# A nanobody against the helical face of a CopG-like protein

A glutamate stands among leucines, an isoleucine and a tyrosine on one helical face of the target, a bacterial CopG-like ribbon-helix-helix domain-containing protein. The binder facing it is a nanobody of 117 residues, examined here as a ranked series of variants. All structures and binding outcomes are computed predictions, and none is an experimental measurement.

Target sequence: MTAKITLNLPDEVYHQAELLAQQCHRSVSEILVETLENFLLPTAKPVSALSDSELIAQTQLRLQPVQEQRLSELLDRQQSGTIISVEREELQALIHIYEARLLRQAQALNEAVRRGLLEPLKG

Starting nanobody: EVQLVESGGGLVQPGGSLTLSCAASGFTFSYSPMAWYRQAPGKKRELVAFITMRGLTNYMDSVKGRFTISRDNAKNSVYLQMNSLRAEDTAVYYCAADRIGKGEESWGQGTLVTVSS

Co-folded model of the target and the binder:
Amino acid sequence: MTAKITLNLPDEVYHQAELLAQQCHRSVSEILVETLENFLLPTAKPVSALSDSELIAQTQLRLQPVQEQRLSELLDRQQSGTIISVEREELQALIHIYEARLLRQAQALNEAVRRGLLEPLKG
Amino acid sequence: EVQLVESGGGLVQPGGSLTLSCAASGFTFSYSPMAWYRQAPGKKRELVAFITMRGLTNYMDSVKGRFTISRDNAKNSVYLQMNSLRAEDTAVYYCAADRIGKGEESWGQGTLVTVSS
């Protein structure tokens, strides 16, 4: 069963999806669906099982901007000694999410290079 | 001021071993993922290994089983143990830190590793 929805995308989002679709020889719609699946169901598959387009998307995994900003705020409070107990628990949770995303990104980069989709990181 | 100072590079024979060290200061080391990159003459810089705040690691395929990254948060240091060195490992090795919330990595000056007969 699938759901159909209509979205108004900012031009920049649409353009980035087009670039990825061209790189992976997929449609824009396929890229959008795969991107949402990877975001909503992260790490459901080993990187070896990802399509080329899914794999490239996971090489760019990052925390959401609001999560990254919150993580930075909590680290500042930890350093300044103003963090409270509930904030410390939040910090630990964000650290775990961040580390999982970093590890997944690195696994995806290694696999993408192995498939010949990306060059090794450049300096 | 953020400083990353690499050491331990040198000349070594094929099959030999070296340990690289990177001393860090000017940021909260225990909350930063750390990495080693390398750049050989005429080649692009490549990620060799990284280690997260909790000690999870990842390696490029060509160094798996030969290199080990580790960190010592009490000494604000990250290490790269390099075993079974090969000529293709010859490069300048850079220590890097991901400073959360700053939007960019900080880099050291590099240490040269030469693997030659």

Numbering is sequential along each chain and follows no antibody scheme. The glutamate is target E99, which in the starting model meets binder T52, M53 and R54 of CDR2. CDR1 and CDR3 both reach target L75 and Y98, while the framework lies against the target's C-terminal stretch. Replacements are always in the binder, and each trial is compared with the baseline, the best design up to that point.

## The loops around target Y98 and L102

The first trial makes L56R+D98K. Binder L56 in CDR2 only grazes target L103, and binder D98 in CDR3 hydrogen-bonds to target Y98. In the predictions, the pair appears to boost binding greatly, and it becomes the baseline. The new arginine rests on target L103 and the lysine on target L102, while binder R54 shifts a hydrogen bond from target H96 to Q92. Added positive charge may suit the surroundings of target E99, but this trial cannot divide the credit.

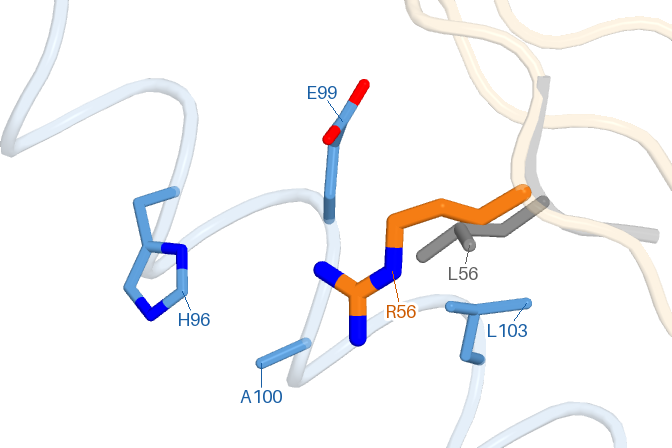
L56R beside target H96, E99, A100 and L103, with the old side chain gray, the new one orange and target residues blue. In every panel, a dashed line is a polar contact in that particular model; only those that persist from model to model count as bonds in the text.

Trial 2, I100K, replaces a CDR3 isoleucine lying against target L71, S72 and Y98. Taken on its own, it appears to disfavor predicted binding strongly, so isoleucine stays. The lysine instead touches target L75 and forms a salt bridge with D76, and the backbone of binder G101 loses its hydrogen bond to target E68. The ion pair probably cannot repay the loss of nonpolar packing.

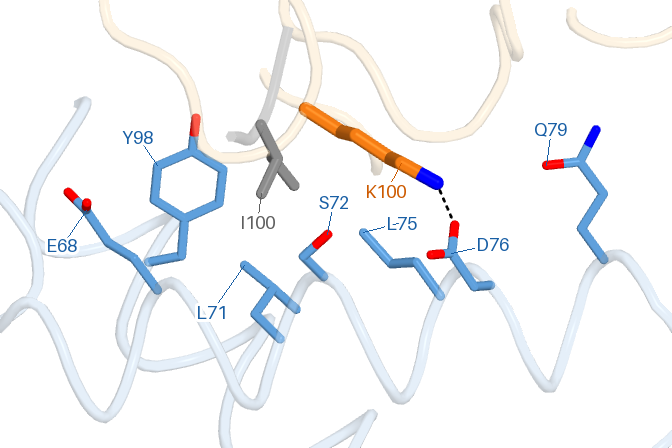
I100K with target E68, L71, S72, L75, D76 and Y98.

In trial 3, P33N replaces a CDR1 proline that contacts target Y98 and L102. The model suggests this may render the binder more potent than the baseline, and it is carried forward. Asparagine keeps the contact with target L102 and hydrogen-bonds to target Y98, although binder M53 gives up some packing. The gain plausibly comes from supplying the tyrosine with a polar partner, a role binder D98 fills in the starting design.

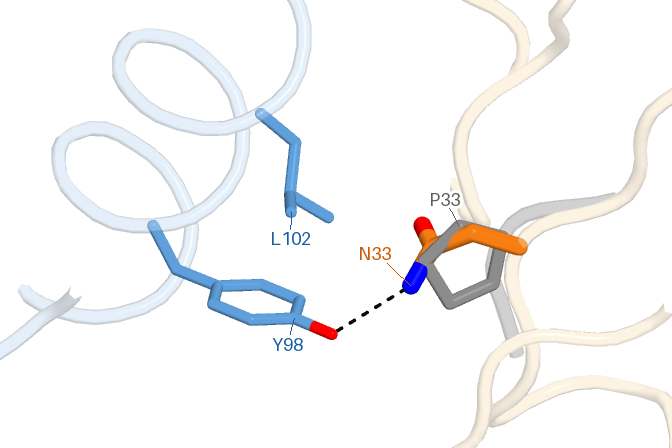
P33N with target Y98 and L102.

## The flanks at target L75 and R62

Trial 4, Y31F, removes the hydroxyl from a CDR1 tyrosine that leans on target L75 and Q79 and hydrogen-bonds to the L75 backbone. With Y31F, the binder likely ranks alongside the baseline in predicted binding, and tyrosine is retained. Phenylalanine keeps both packing partners, suggesting that the hydroxyl adds little. A salt bridge between binder K44 and target E119 also disappears without evident cost.

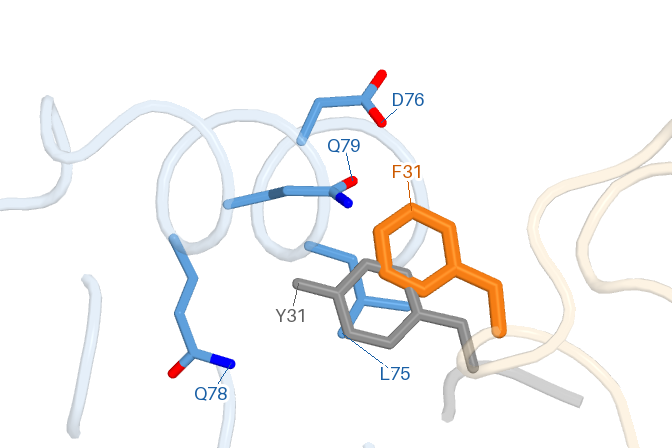
Y31F with target L75, D76, Q78 and Q79.

Trial 5 makes G103R in CDR3, where glycine has no lasting contact with the target. As computed, the replacement appears to boost binding, and it joins the baseline. The arginine merely brushes target R62, a residue of like charge, and binder K44 loses contact with target P120. These contacts do not explain the gain.

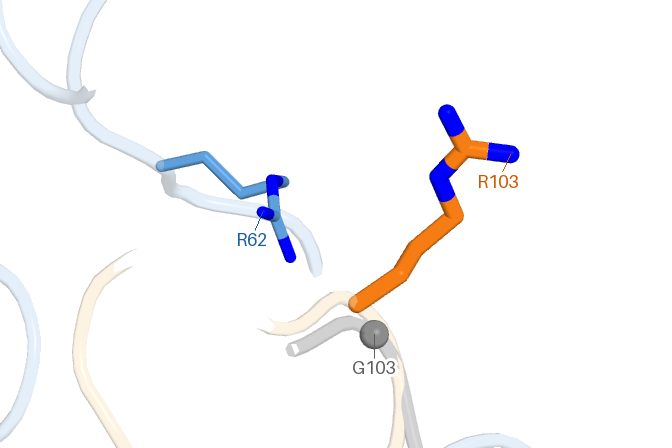
G103R with target R62.

Trial 6, Y31M, returns to the CDR1 tyrosine, which now rests on target L75 and Q79 and hydrogen-bonds to Q78. By itself, the replacement appears to disfavor modelled binding and is set aside. Methionine holds only target L75. A flexible nonpolar chain seemingly offers the neighboring glutamines neither a broad ring nor a good polar partner.

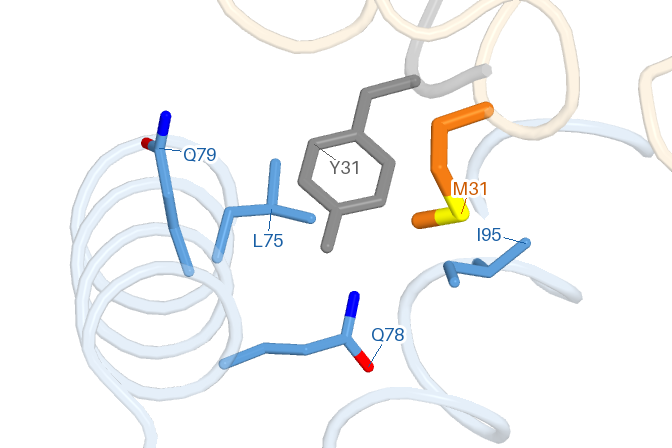
Y31M with target L75, Q78, Q79 and I95.

## The helix bearing target Y98, E99 and L103

In trial 7, R56L restores the starting leucine where arginine lies against target L103. This may render the binder less potent in the predictions, so arginine remains. Leucine also contacts target L103, and binder R54 regains its hydrogen bond to target H96, so lost contacts are not the evident cause. The reversal does suggest that L56R contributes to the gain in the first trial.

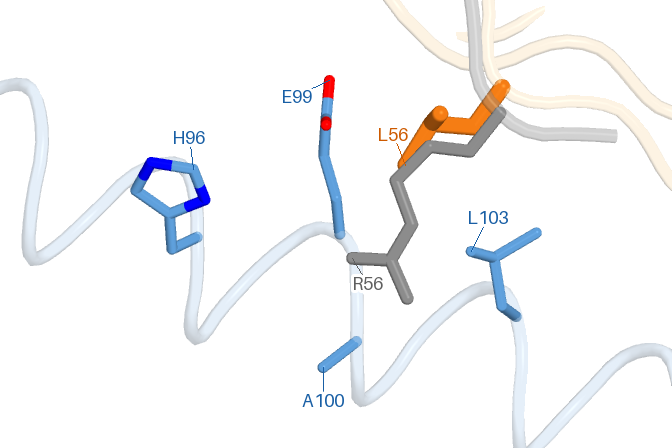
R56L with target H96, E99, A100 and L103.

Trial 8 makes R54H. The arginine hydrogen-bonds to target Q92, lies along I95 and E99, and holds E99 through a salt bridge and a backbone hydrogen bond. With R54H, the binder is predicted to rank far below the baseline, which stands. Histidine hydrogen-bonds to target E99 but loses the salt bridge and the reach to Q92 and I95. Binder N33 also loses its bond to target Y98, while binder R45 gains contacts at the target's C terminus. The rigid ring may shift how the nanobody sits.

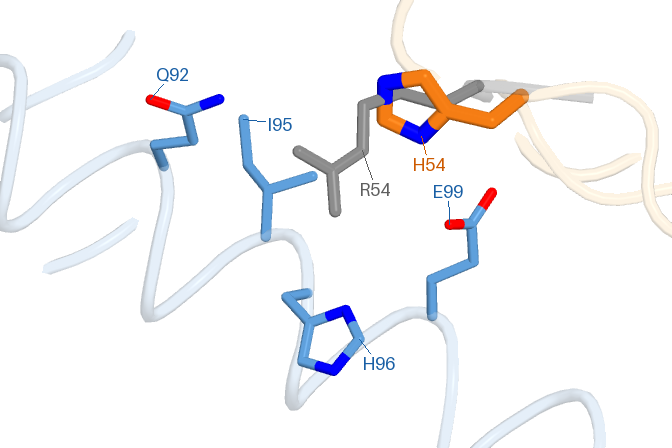
R54H with target Q92, I95, H96 and E99.

Trial 9, I100P, replaces the isoleucine now nestled against target L71, L75 and Y98. In the calculation, the replacement appears to be neutral, and it is not adopted. Proline touches the same residues, and the backbone of binder G101 gains a hydrogen bond to target E68. Set beside the lysine result, this suggests that compact nonpolar bulk matters more here than exact shape.

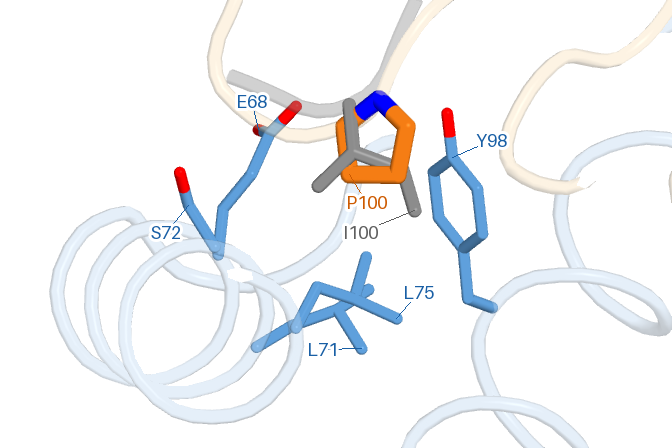
I100P with target E68, L71, S72, L75 and Y98.

Trial 10 makes T52R, at a threonine that hydrogen-bonds to target E99 and fits against E99 and L103. Taken alone, it appears to disfavor predicted binding severely, and threonine is kept. The model finds no reliable placement for this variant, so its contacts cannot be described. Arginine may simply be too large for the space, however attractive the nearby glutamate.

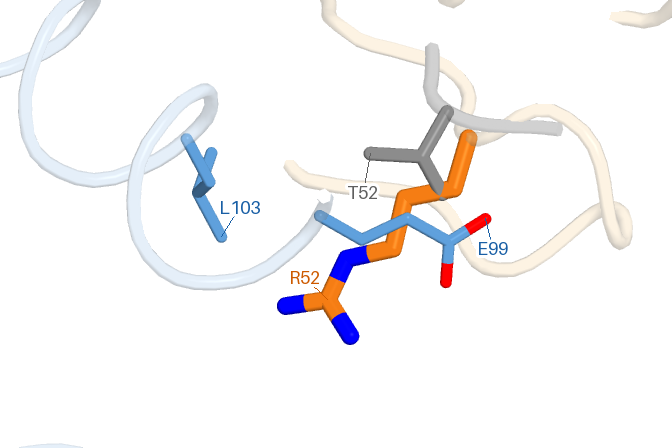
T52R with target E99 and L103.

In trial 11, R56F puts an aromatic ring in place of the arginine on target L103. The prediction is that this may leave the binder less potent, and the baseline is unchanged. Phenylalanine still meets target L103, but binder R54 loses its hydrogen bond to target Q92. As with leucine, a bulky hydrophobe seems a poor match for a spot so near target E99.

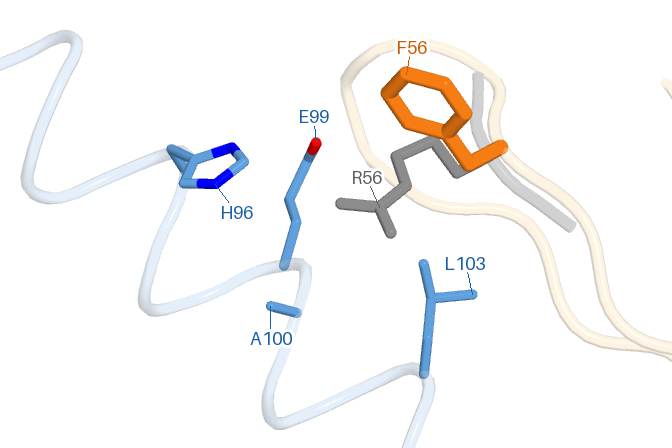
R56F with target H96, E99, A100 and L103.

## The helix bearing target E68 and D76

Trial 12, Y31R, replaces the tyrosine that contacts target L75 and Q79 and hydrogen-bonds to Q78. With Y31R, the binder likely ranks above the baseline in computed binding, and this variant becomes the new baseline. Arginine lies along target L75, hydrogen-bonds to its backbone and to Q79, and forms a salt bridge with D76. Elsewhere, the backbone of binder R99 gains a bond to target R62. Arginine probably succeeds where methionine does not because it adds polar partners to the leucine contact.

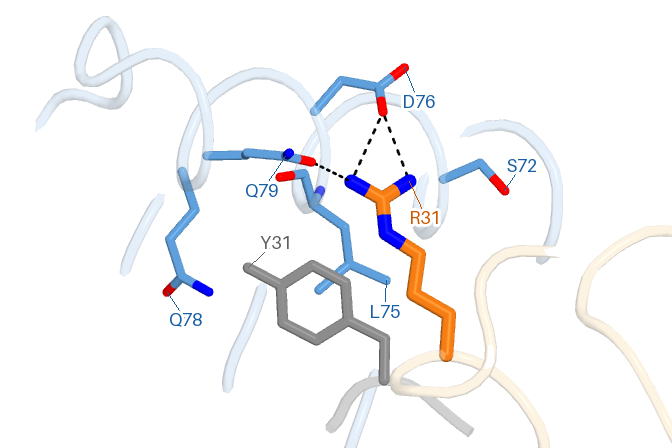
Y31R with target S72, L75, D76, Q78 and Q79.

Trial 13 combines N33S+I100R. Binder N33 hydrogen-bonds to target Y98 and touches Y98 and L102, while binder I100 contacts target E68, L71 and Y98. According to the model, the pair appears to compromise binding heavily, and neither replacement is kept. Serine loses the tyrosine and scarcely reaches target L102. Arginine retains target L71 and Y98 and adds a salt bridge to E68 and a hydrogen bond to S72, but binder K44, M53 and R99 each lose a contact. Either replacement could be responsible.

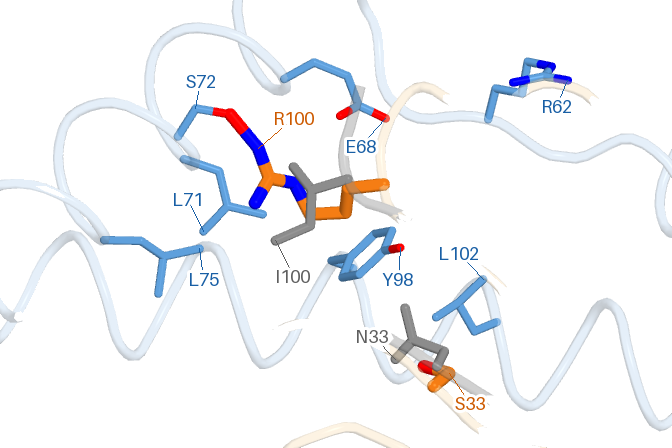
N33S+I100R with target R62, E68, L71, S72, Y98 and L102.

## The CDR2 tip over target E99

Trial 14, R56N, shortens the side chain resting on target L103. On its own, it appears to be neutral for predicted binding, and arginine stays. Asparagine trades that contact for a hydrogen bond to target E99. A positive charge therefore seems dispensable here, perhaps because a small polar group can engage the glutamate directly.

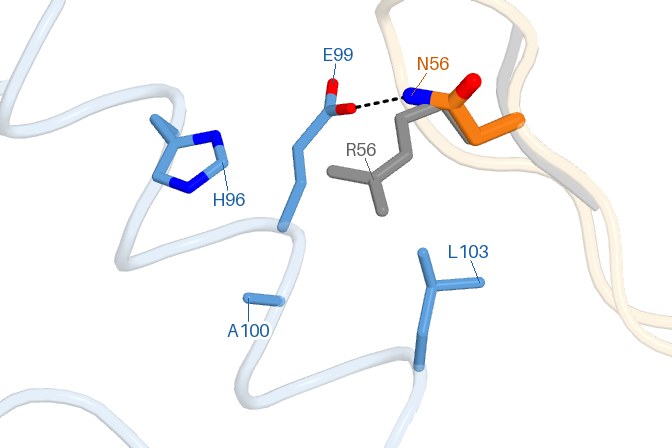
R56N with target H96, E99, A100 and L103.

In trial 15, R56I replaces the same arginine on target L103 with a beta-branched residue. As modelled, this may render the binder far less potent, and it is dropped. Isoleucine leaves target L103 and only skims E99. Among several rearrangements, binder M53 loses target L75 and binder N58 loses target A106. Branching close to the backbone may disturb the seating of CDR2.

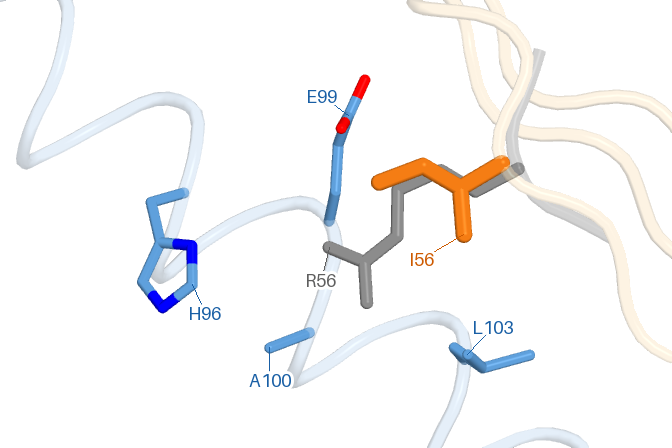
R56I with target H96, E99, A100 and L103.

Trial 16 makes R54T, where arginine hydrogen-bonds to target Q92, contacts I95 and E99, and bonds to E99 through its backbone. With R54T, the binder is expected to rank alongside the baseline, which is retained. Threonine touches target E99 and hydrogen-bonds to it through both backbone and side chain, while binder M53 moves from target L75 to I95. Histidine makes the same direct contacts yet fares much worse, so the difference may lie in how easily the neighbors accommodate the smaller threonine.

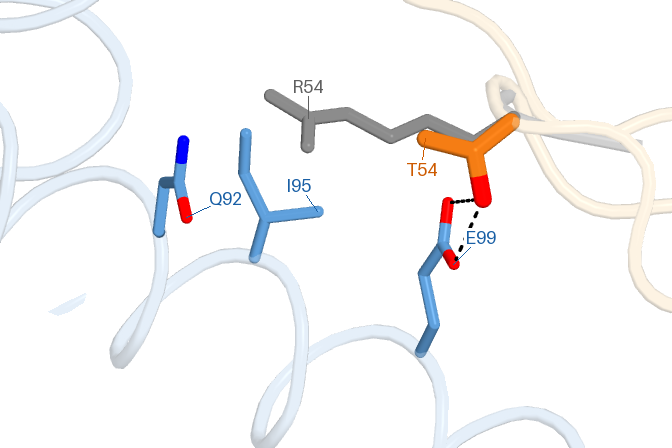
R54T with target Q92, I95 and E99.

Trial 17, R56M, exchanges the arginine against target L103 for an uncharged, unbranched chain. In the predictions, the replacement appears to be neutral, and the baseline holds. Methionine preserves the contact with target L103. Leucine and phenylalanine do so too but rank lower, which points to flexibility as the useful trait that methionine shares with arginine.

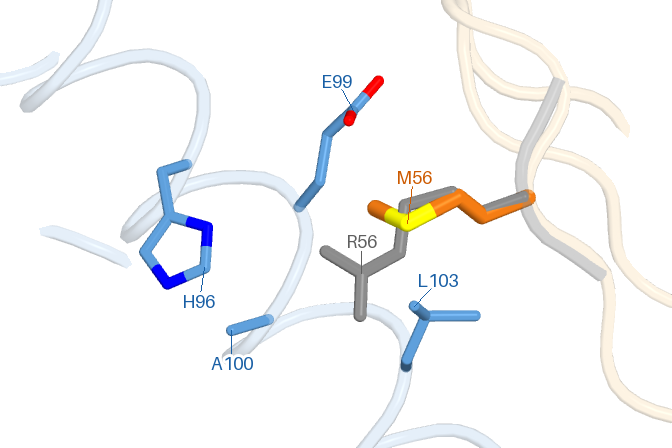
R56M with target H96, E99, A100 and L103.

## The interface as a whole

The best design carries Y31R+P33N+L56R+D98K+G103R. It ranks far above the start in predicted binding, and its interface is modelled with confidence.

Final nanobody: EVQLVESGGGLVQPGGSLTLSCAASGFTFSRSNMAWYRQAPGKKRELVAFITMRGRTNYMDSVKGRFTISRDNAKNSVYLQMNSLRAEDTAVYYCAAKRIGKREESWGQGTLVTVSS

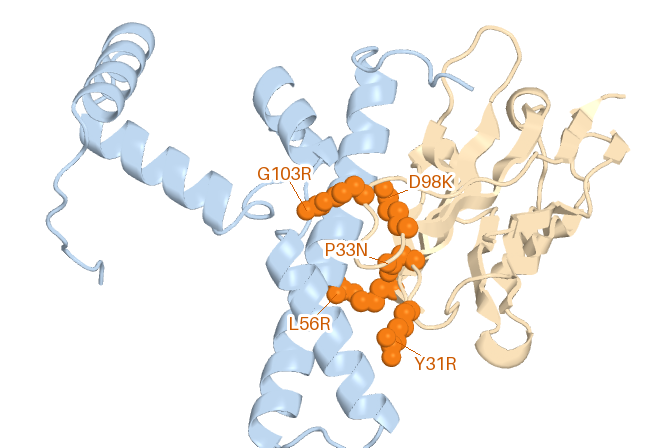
The final complex, with the target pale blue, the binder pale orange and the side chains that differ from the start as orange spheres.

The predictions favor a binder whose CDR2 fits closely around target E99, with threonine at position 52 and arginine or threonine at 54. Binder position 56 does best with a flexible, unbranched chain, arginine or methionine, or with a small polar asparagine. Binder F50 and L47 cover the adjoining target L102, L103, A106 and L109, although no trial tests them.

Around target Y98, the predictions favor a hydrogen-bonding asparagine at binder position 33 and a compact nonpolar residue, isoleucine or proline, at 100. At binder position 31, arginine spanning target L75, D76 and Q79 ranks above an aromatic ring. Arginine is also preferred to glycine at binder position 103, where in the final model it pairs with target E68. Binder K98 hydrogen-bonds to target Q105, but its separate worth is untested.

The binder residues to avoid, by these predictions, are arginine at 52, histidine at 54, branched or aromatic hydrophobes at 56, methionine at 31, lysine at 100 and the combination N33S+I100R. On this surface, a new salt bridge seems to help when it adds to the existing packing, and it is not enough when surrounding contacts give way.